# Mutating a nanobody against a polymerase beta nucleotidyltransferase domain protein

The target is a polymerase beta nucleotidyltransferase domain-containing protein from Thermoproteota.

Target sequence: MDKGIYDCFRSIASKYGLRYLVVYGSHAGGYAGPHSDYDVAVKAGRNLSLVERGLILSMLEKCAGRRVDLLVIDDWNPIAVWEALSNGDLIYYCGRECLNEYYEDLAKAIDEVADLEPLIKLFRREMHYALTRSGGKNF

Starting nanobody, numbered sequentially along the chain: QVQLQESGGGLVQPGGSLRLSCAASGTTVSSNPMGWYRQAPGKERELVASIISNGITNYAESVEGRFTISRDNVKNTLYLQMNSLKPEDTAMYYCRDYRTFSWGQGTQVTVSS

This is the structural model for those sequences.
């Protein structure tokens, strides 16, 4: 139902030469309220300067008429990338190479998060045990 | 708990066809990004085909034009139709749900004359 906004986002992605753009969060899930922020993830395939990031964000917010939370995939936080790409709608990509890159990035992120899961579970178990044994002092 | 169960593998002659199935429970195949991977002896697991929530598909270059990924929302099942099979396609094939990190146990495909 955000067709006009999505077309505007695609225009921005094309203007800045982005490789792909994903909308995720509540708007992708269909549970957005009237004031919900847009969550947008972009892949540039190059280092975006702080100025470029600000310009892209500003233009996306103008399209949406509300706040946008911008994730730059190139910064590579595997948990954030996995969340965005696995839960979101891929609404723009610059052709076959960029579509391939989206799938490669998703697969890489899921592998990296999966490799961390046993350590995350072990850490949580050790922290819980320490807190219950030591009388529950908060960190 | 998510469970993924692959089936449909087997021994087939070069040029033959197989259809792999991945039956899912505890997750929804129709709306999740899903993929098929394969692992040949002595090699790393590689992505073969993927499908995202809006139905866009992607294939490894080595299988494009020969393999087709699809899904059946009623059966909650992911498929891989494999045509024109080559000996190089011999591998253990796995399905994966990208949202839940789940793998199936795998189904063996062997292409041999």
């Amino acid at each position: 139902m955000d067709k006009g906004i999505y077309d505007c986002f695609r225009s921005i992605a094309s203007k800045y030469g982005l490789r792909y753009l994903v909308v995720y969060g509540s708007h992708a899930g269909g549970y957005a309220g009237p004031h919900s922020d847009y969550d947008v993830a972009v892949k540039a395939g190059r280092n975006l300067s702080l100025v470029e990031r600000g310009l892209i964000l500003s233009m996306l917010e103008k399209c949406a008429g509300r706040r946008v939370d911008l994730l730059v995939i190139d910064d590579w936080n595997p948990i954030a990338v996995w969340e965005a790409l696995s839960n979101g709608d891929l609404i723009y990509y610059c052709g076959r190479e960029c579509l391939n890159e989206y799938y490669e990035d998703l697969a890489k992120a899921i592998d990296e998060v999966a490799d961390l899961e046993p350590l995350i579970k072990l850490f949580r178990r050790e922290m819980h045990y320490a807190l219950t044994r030591s009388g529950g002092k908060n960190f | 708990q998510v469970q993924l169960q692959e089936s449909g593998g087997g021994l087939v002659q070069p040029g033959g066809s197989l259809r792999l199935s991945c039956a899912a429970s505890g997750t929804t195949v129709s709306s999740n990004p899903m993929g098929w991977y394969r692992q040949a002896p002595g090699k790393e697991r590689e992505l073969v085909a993927s499908i995202i929530s809006n139905g866009i598909t992607n294939y490894a270059e080595s299988v494009e034009g020969r393999f087709t990924i699809s899904r059946d929302n009623v059966k909650n099942t992911l498929y891989l139709q494999m045509n024109s099979l080559k000996p190089e396609d011999t591998a253990m094939y796995y399905c994966r749900d990208y949202r839940t990190f789940s793998w199936g146990q795998g189904t063996q495909v062997t292409v041999s004359s």

All structures and binding changes described here are computed predictions, not measurements.

## I to L at position 52

The first mutant changes I to L at position 52, in the binder's CDR2. The starting design, which serves as the template, has no reliable pose, so I52 has no assignable contacts. Bearing this substitution, the binder is predicted to bind the target less strongly. The mutant also lacks a reliable pose, and the template stays.

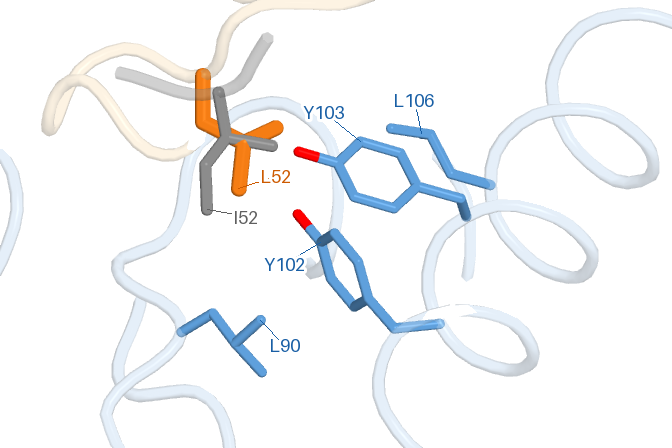
I to L at position 52, with the old side chain gray, the new one orange, and target L90, Y102, Y103 and L106 blue. These views use one predicted model apiece and draw its polar contacts as dashes; the text follows the consensus of the predictions, so the two can differ.

## F to W at position 101

Changing F to W at position 101 enlarges a CDR3 aromatic residue whose partners are unknown. This variant is expected to lose affinity for the target. Its placement is too uncertain to show why, and F101 remains.

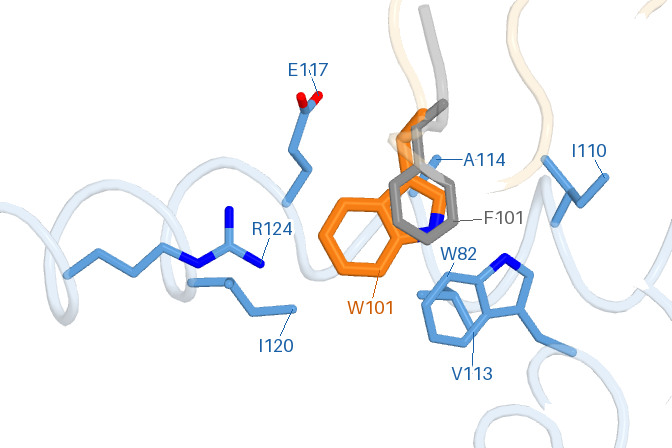
F to W at position 101, with target residues including W82, I110, V113 and A114.

## N to M at position 58

In CDR2, N to M at position 58 swaps an amide with undefined contacts for a flexible, nonpolar chain. Predicted binding after this mutation is weaker. No trustworthy pose explains the loss, and the mutation is dropped.

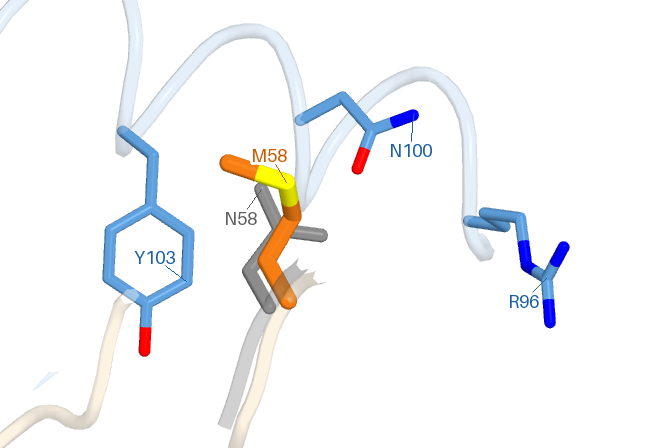
N to M at position 58, with target R96, N100 and Y103.

## N to D at position 54

The mutation N to D at position 54 adds negative charge to CDR2, whose contacts are unresolved. If the binder takes it on, its modelled engagement with the target will likely be impaired. The pose remains unsettled, and N54 stays.

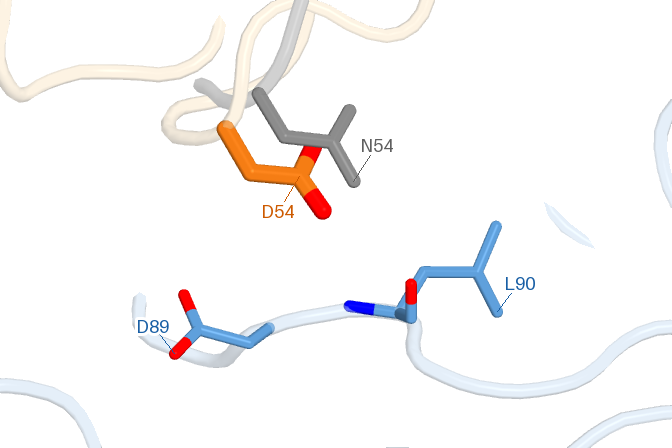
N to D at position 54, with target D89 and L90.

## S to N at position 50

Changing S to N at position 50 enlarges a polar CDR2 residue with no established partners. Bearing asparagine here, the binder is predicted to bind less strongly. Without a dependable pose the cause is unclear, and the template keeps S50.

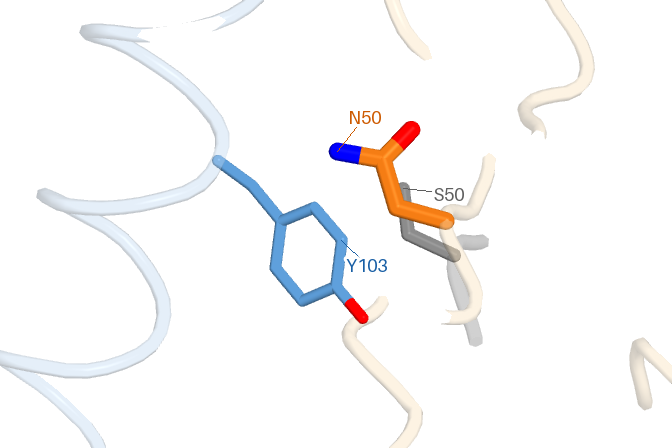
S to N at position 50, with target Y103.

## N to P at position 54

With the partners of binder N54 still unknown, N to P at position 54 constrains the backbone and removes its amide hydrogen. The proline variant is expected to lose affinity. It offers no reliable contacts to interpret and is set aside.

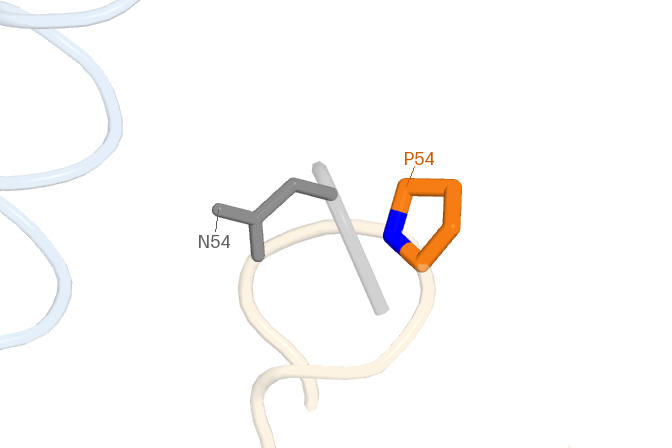
N to P at position 54, with the old binder laid onto the new pose and no target residue near enough to draw.

## F to I at position 101

The mutation F to I at position 101 replaces the ring, whose contacts are undefined, with a branched aliphatic chain. Predicted binding after this mutation is stronger, and the mutant becomes the template.

The binder now adopts a credible pose, with its I101 against target W82, I110, V113 and A114. Since tryptophan fares worse than phenylalanine and isoleucine better, this nonpolar patch may suit a compact hydrophobic group more than a broad ring.

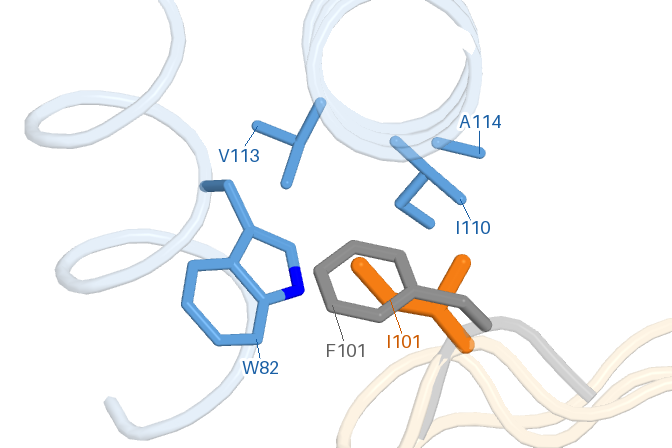
F to I at position 101, with target W82, I110, V113 and A114.

## R to T at position 99

In CDR3, R to T at position 99 removes a long, positive side chain that rests against target N87 and hydrogen bonds to it. If the binder takes on threonine, its engagement is predicted to be impaired. The pose becomes uncertain again, suggesting that arginine's reach or charge helps anchor the loop. R99 stays.

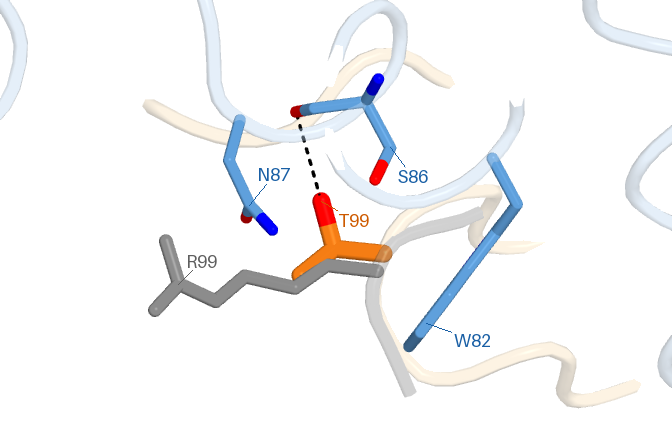
R to T at position 99, with target W82, S86 and N87.

## Y to F at position 98

Changing Y to F at position 98 removes a hydroxyl from CDR3. Binder Y98 lies against target L106 and I110 and forms a backbone hydrogen bond to W82. Bearing phenylalanine, the binder is predicted to bind with about the same strength.

Those contacts persist, and binder P33 gains contact with target L106. The hydroxyl therefore seems dispensable, but with no clear advantage the template retains Y98.

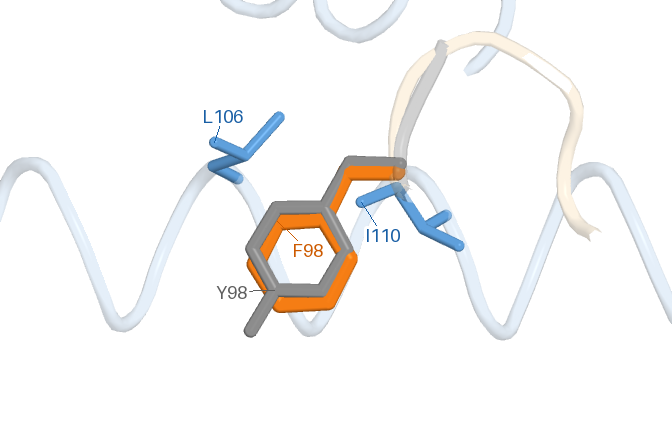
Y to F at position 98, with target L106 and I110.

## N to D at position 54, alongside I101

The mutation N to D at position 54 returns in the current template, where N54 only grazes target L90. The variant is expected to lose affinity. It has no dependable pose and is discarded. Repulsion from nearby target D89 could explain why aspartate fares poorly in both backgrounds.

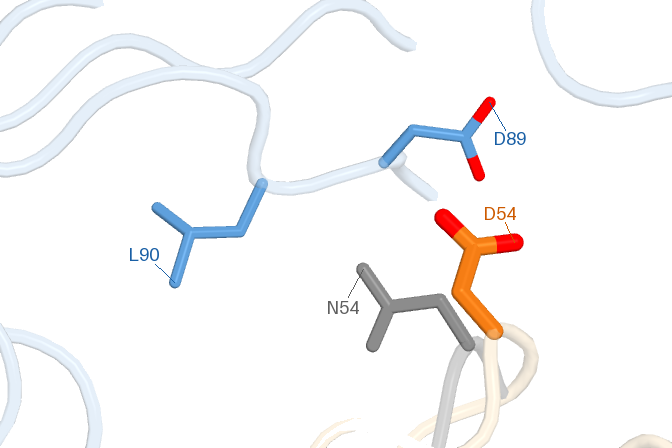
N to D at position 54, shown with target D89 and L90.

## S to R at position 53

In CDR2, S to R at position 53 lengthens a residue that just brushes target G88 and D89. Computed binding after this mutation is stronger, and R53 joins the template.

The arginine forms a salt bridge with target D89 and a hydrogen bond to the backbone of target A28. Elsewhere, binder P33 gains contact with target L106, and binder R99 with target S86. The gain probably reflects a side chain that both complements the acid and reaches a second partner.

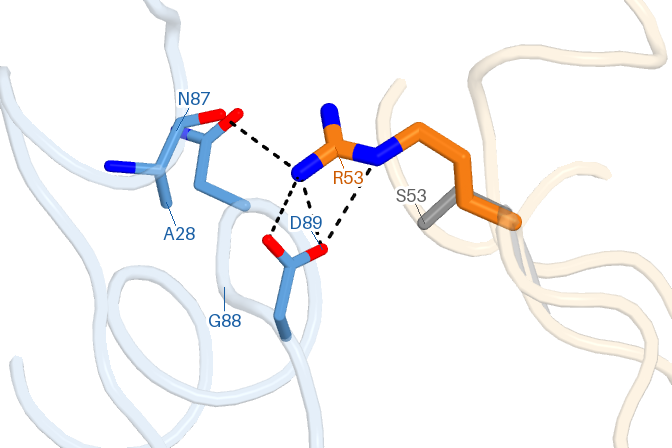
S to R at position 53, with target A28, N87, G88 and D89.

## P to D at position 33

The mutation P to D at position 33 alters a CDR1 residue nestled against target S86 and L106. If the binder takes on aspartate, its engagement is predicted to be severely impaired. No reliable pose remains. A charge beside leucine may be costly, as may the loss of proline's rigidity. The template keeps P33.

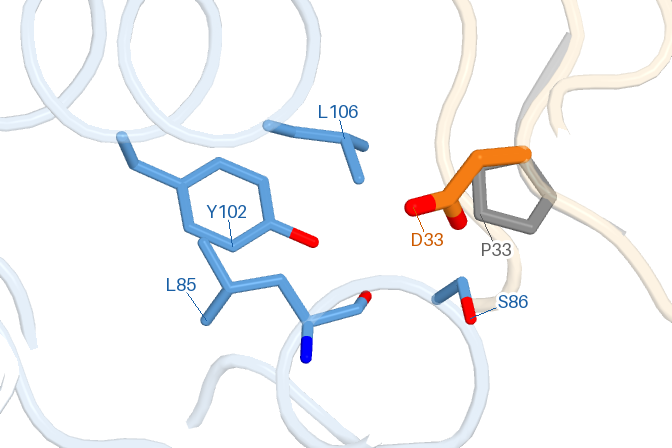
P to D at position 33, with the mutant laid onto the earlier pose beside target L85, S86, Y102 and L106.

## R to Y at position 53

Changing R to Y at position 53 replaces the residue linking target D89 and the A28 backbone. Bearing tyrosine, the binder is predicted to bind less strongly. The ring touches D89 but makes neither polar link, and binder R99 loses a salt bridge with target E83. Packing apparently cannot replace charge pairing here, so R53 stays.

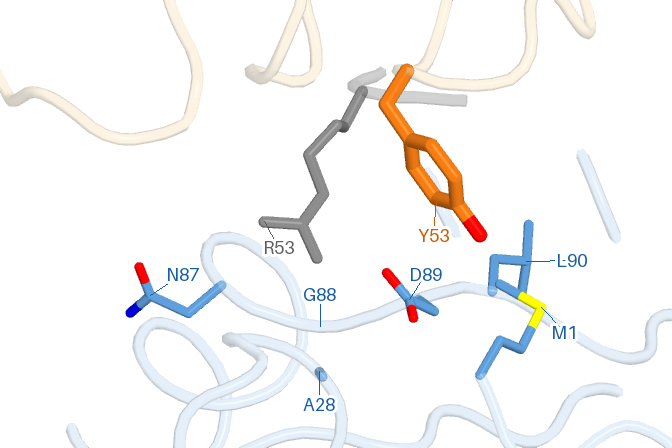
R to Y at position 53, with target residues including A28, N87, G88 and D89.

## I to T at position 52

The mutation I to T at position 52 puts a smaller, polar residue where isoleucine meets target L90, Y102 and Y103. This variant is expected to gain affinity, and it becomes the template.

Binder T52 keeps all those neighbours, and both it and binder I51 gain backbone hydrogen bonds to target Y103. Binder N54 and I56 gain contacts with target D89 and L90, respectively, although binder R96 loses contact with target I110. Threonine shares isoleucine's beta branching, which leucine lacks, so it may preserve the local shape while letting CDR2 settle closer.

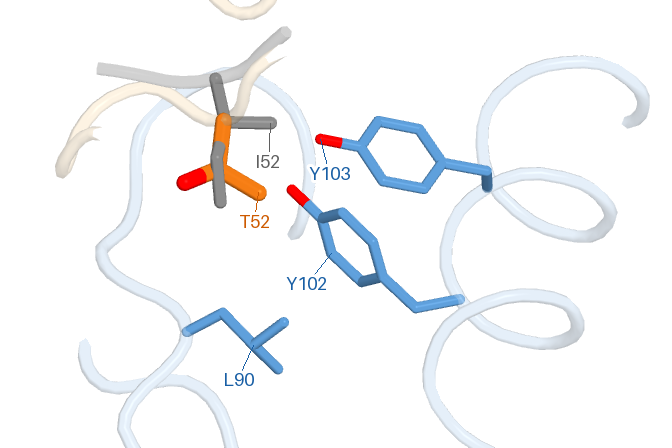
I to T at position 52, with target L90, Y102 and Y103.

## R to H at position 99

Changing R to H at position 99 shortens a residue that forms a salt bridge with target E83, hydrogen bonds to S86, and touches S86 and N87. Predicted binding after this mutation is weaker.

Histidine hydrogen bonds to S86 and N87, and binder R53 gains a bond to the target N87 backbone. However, the salt bridge disappears, and binder I101 loses contact with target W82. As with threonine, reduced reach and charge are plausible causes. R99 is retained.

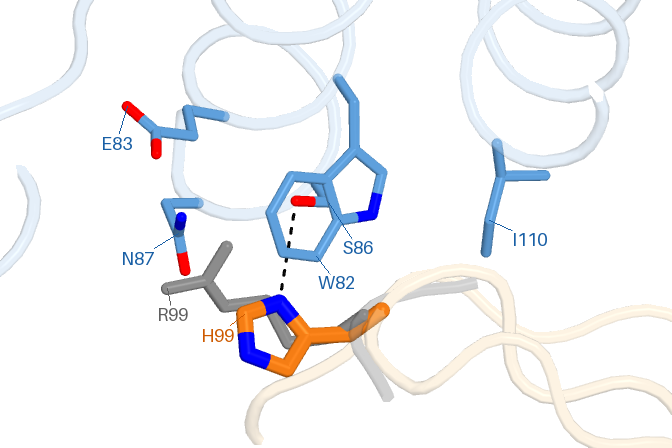
R to H at position 99, with target W82, E83, S86, N87 and I110.

## R to S at position 53

The mutation R to S at position 53 restores the original residue. In this template, arginine touches target N87 as well as bonding to D89 and the A28 backbone. If the binder reverts, its modelled engagement will likely be greatly impaired.

Serine hydrogen bonds to target D89 and the G88 backbone but forms no salt bridge. Binder I51 loses its bond to target Y103, while binder R99 trades its bonds to target E83 and S86 for one to N87. The disruption seems to spread across both loops, and the template stands.

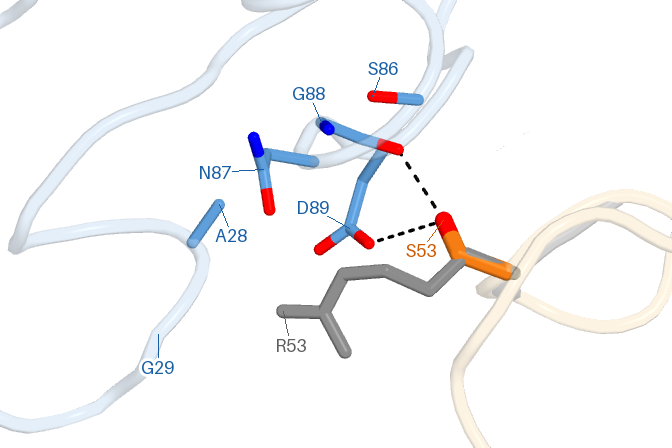
R to S at position 53, with target residues including A28, N87, G88 and D89.

## R to H at position 53

Changing R to H at position 53 puts a mostly neutral ring in place of the arginine contacting target A28, N87 and D89. Bearing histidine, the binder is predicted to bind far less strongly.

Histidine touches target G88 and D89, hydrogen bonding to both, and binder R99 switches partners as in the serine mutant. With serine, tyrosine and histidine all falling short, a long, positive side chain appears important here. R53 remains.

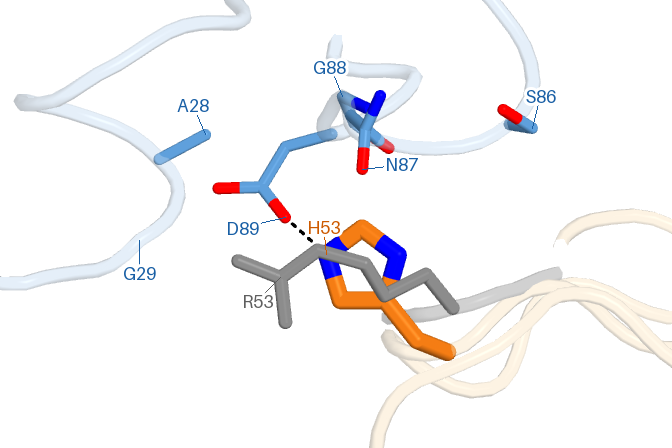
R to H at position 53, with target A28, G29, S86, N87, G88 and D89.

## S to G at position 50

The mutation S to G at position 50 removes a side chain that leans on target Y103. The glycine variant is expected to gain affinity and is carried forward.

Binder G50 makes a backbone hydrogen bond to Y103, and binder framework residue L47 now touches that tyrosine. Binder Y98 and I101 lose contact with target I110 and W82, respectively. Together with the earlier loss on introducing the larger asparagine, this suggests that Y103 needs room to approach the backbone.

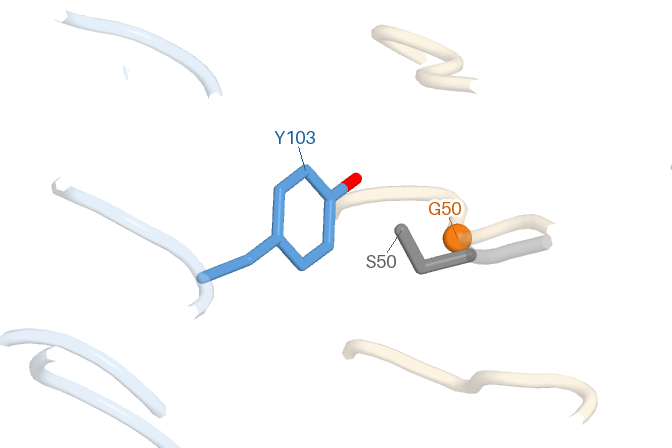
S to G at position 50, with target Y103.

## The design with G50, T52, R53 and I101

The best design overall is: QVQLQESGGGLVQPGGSLRLSCAASGTTVSSNPMGWYRQAPGKERELVAGITRNGITNYAESVEGRFTISRDNVKNTLYLQMNSLKPEDTAMYYCRDYRTISWGQGTQVTVSS

It combines S to G at position 50, I to T at position 52, S to R at position 53 and F to I at position 101. Its predicted binding is far better than that of the starting nanobody, and its interface is modelled with confidence.

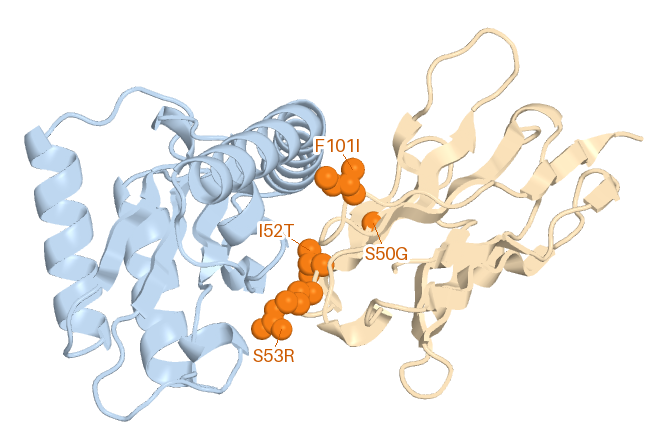
The whole final complex, with the target pale blue, the binder pale orange and the mutated side chains as orange spheres.

## What this target wants from a binder

The predictions favor a CDR2 that fits closely around target Y103, with backbone hydrogen bonds from binder positions 50, 51, 52 and 56. Glycine suits position 50, and small, branched threonine suits 52. They also favor arginine at binder positions 53 and 99, paired with target D89 and E83. Further salt bridges, untested by mutation, join binder E64 to target R96 and binder R96 to target D111.

Along the target helix bearing L106 and A114, the preferred binder residues are proline at 33, tyrosine or phenylalanine at 98, and compact, hydrophobic isoleucine at 101. The predictions argue against added bulk at 50 or 101, leucine at 52, aspartate at 33 or 54, proline at 54, methionine at 58, and neutral replacements for the arginines at 53 and 99.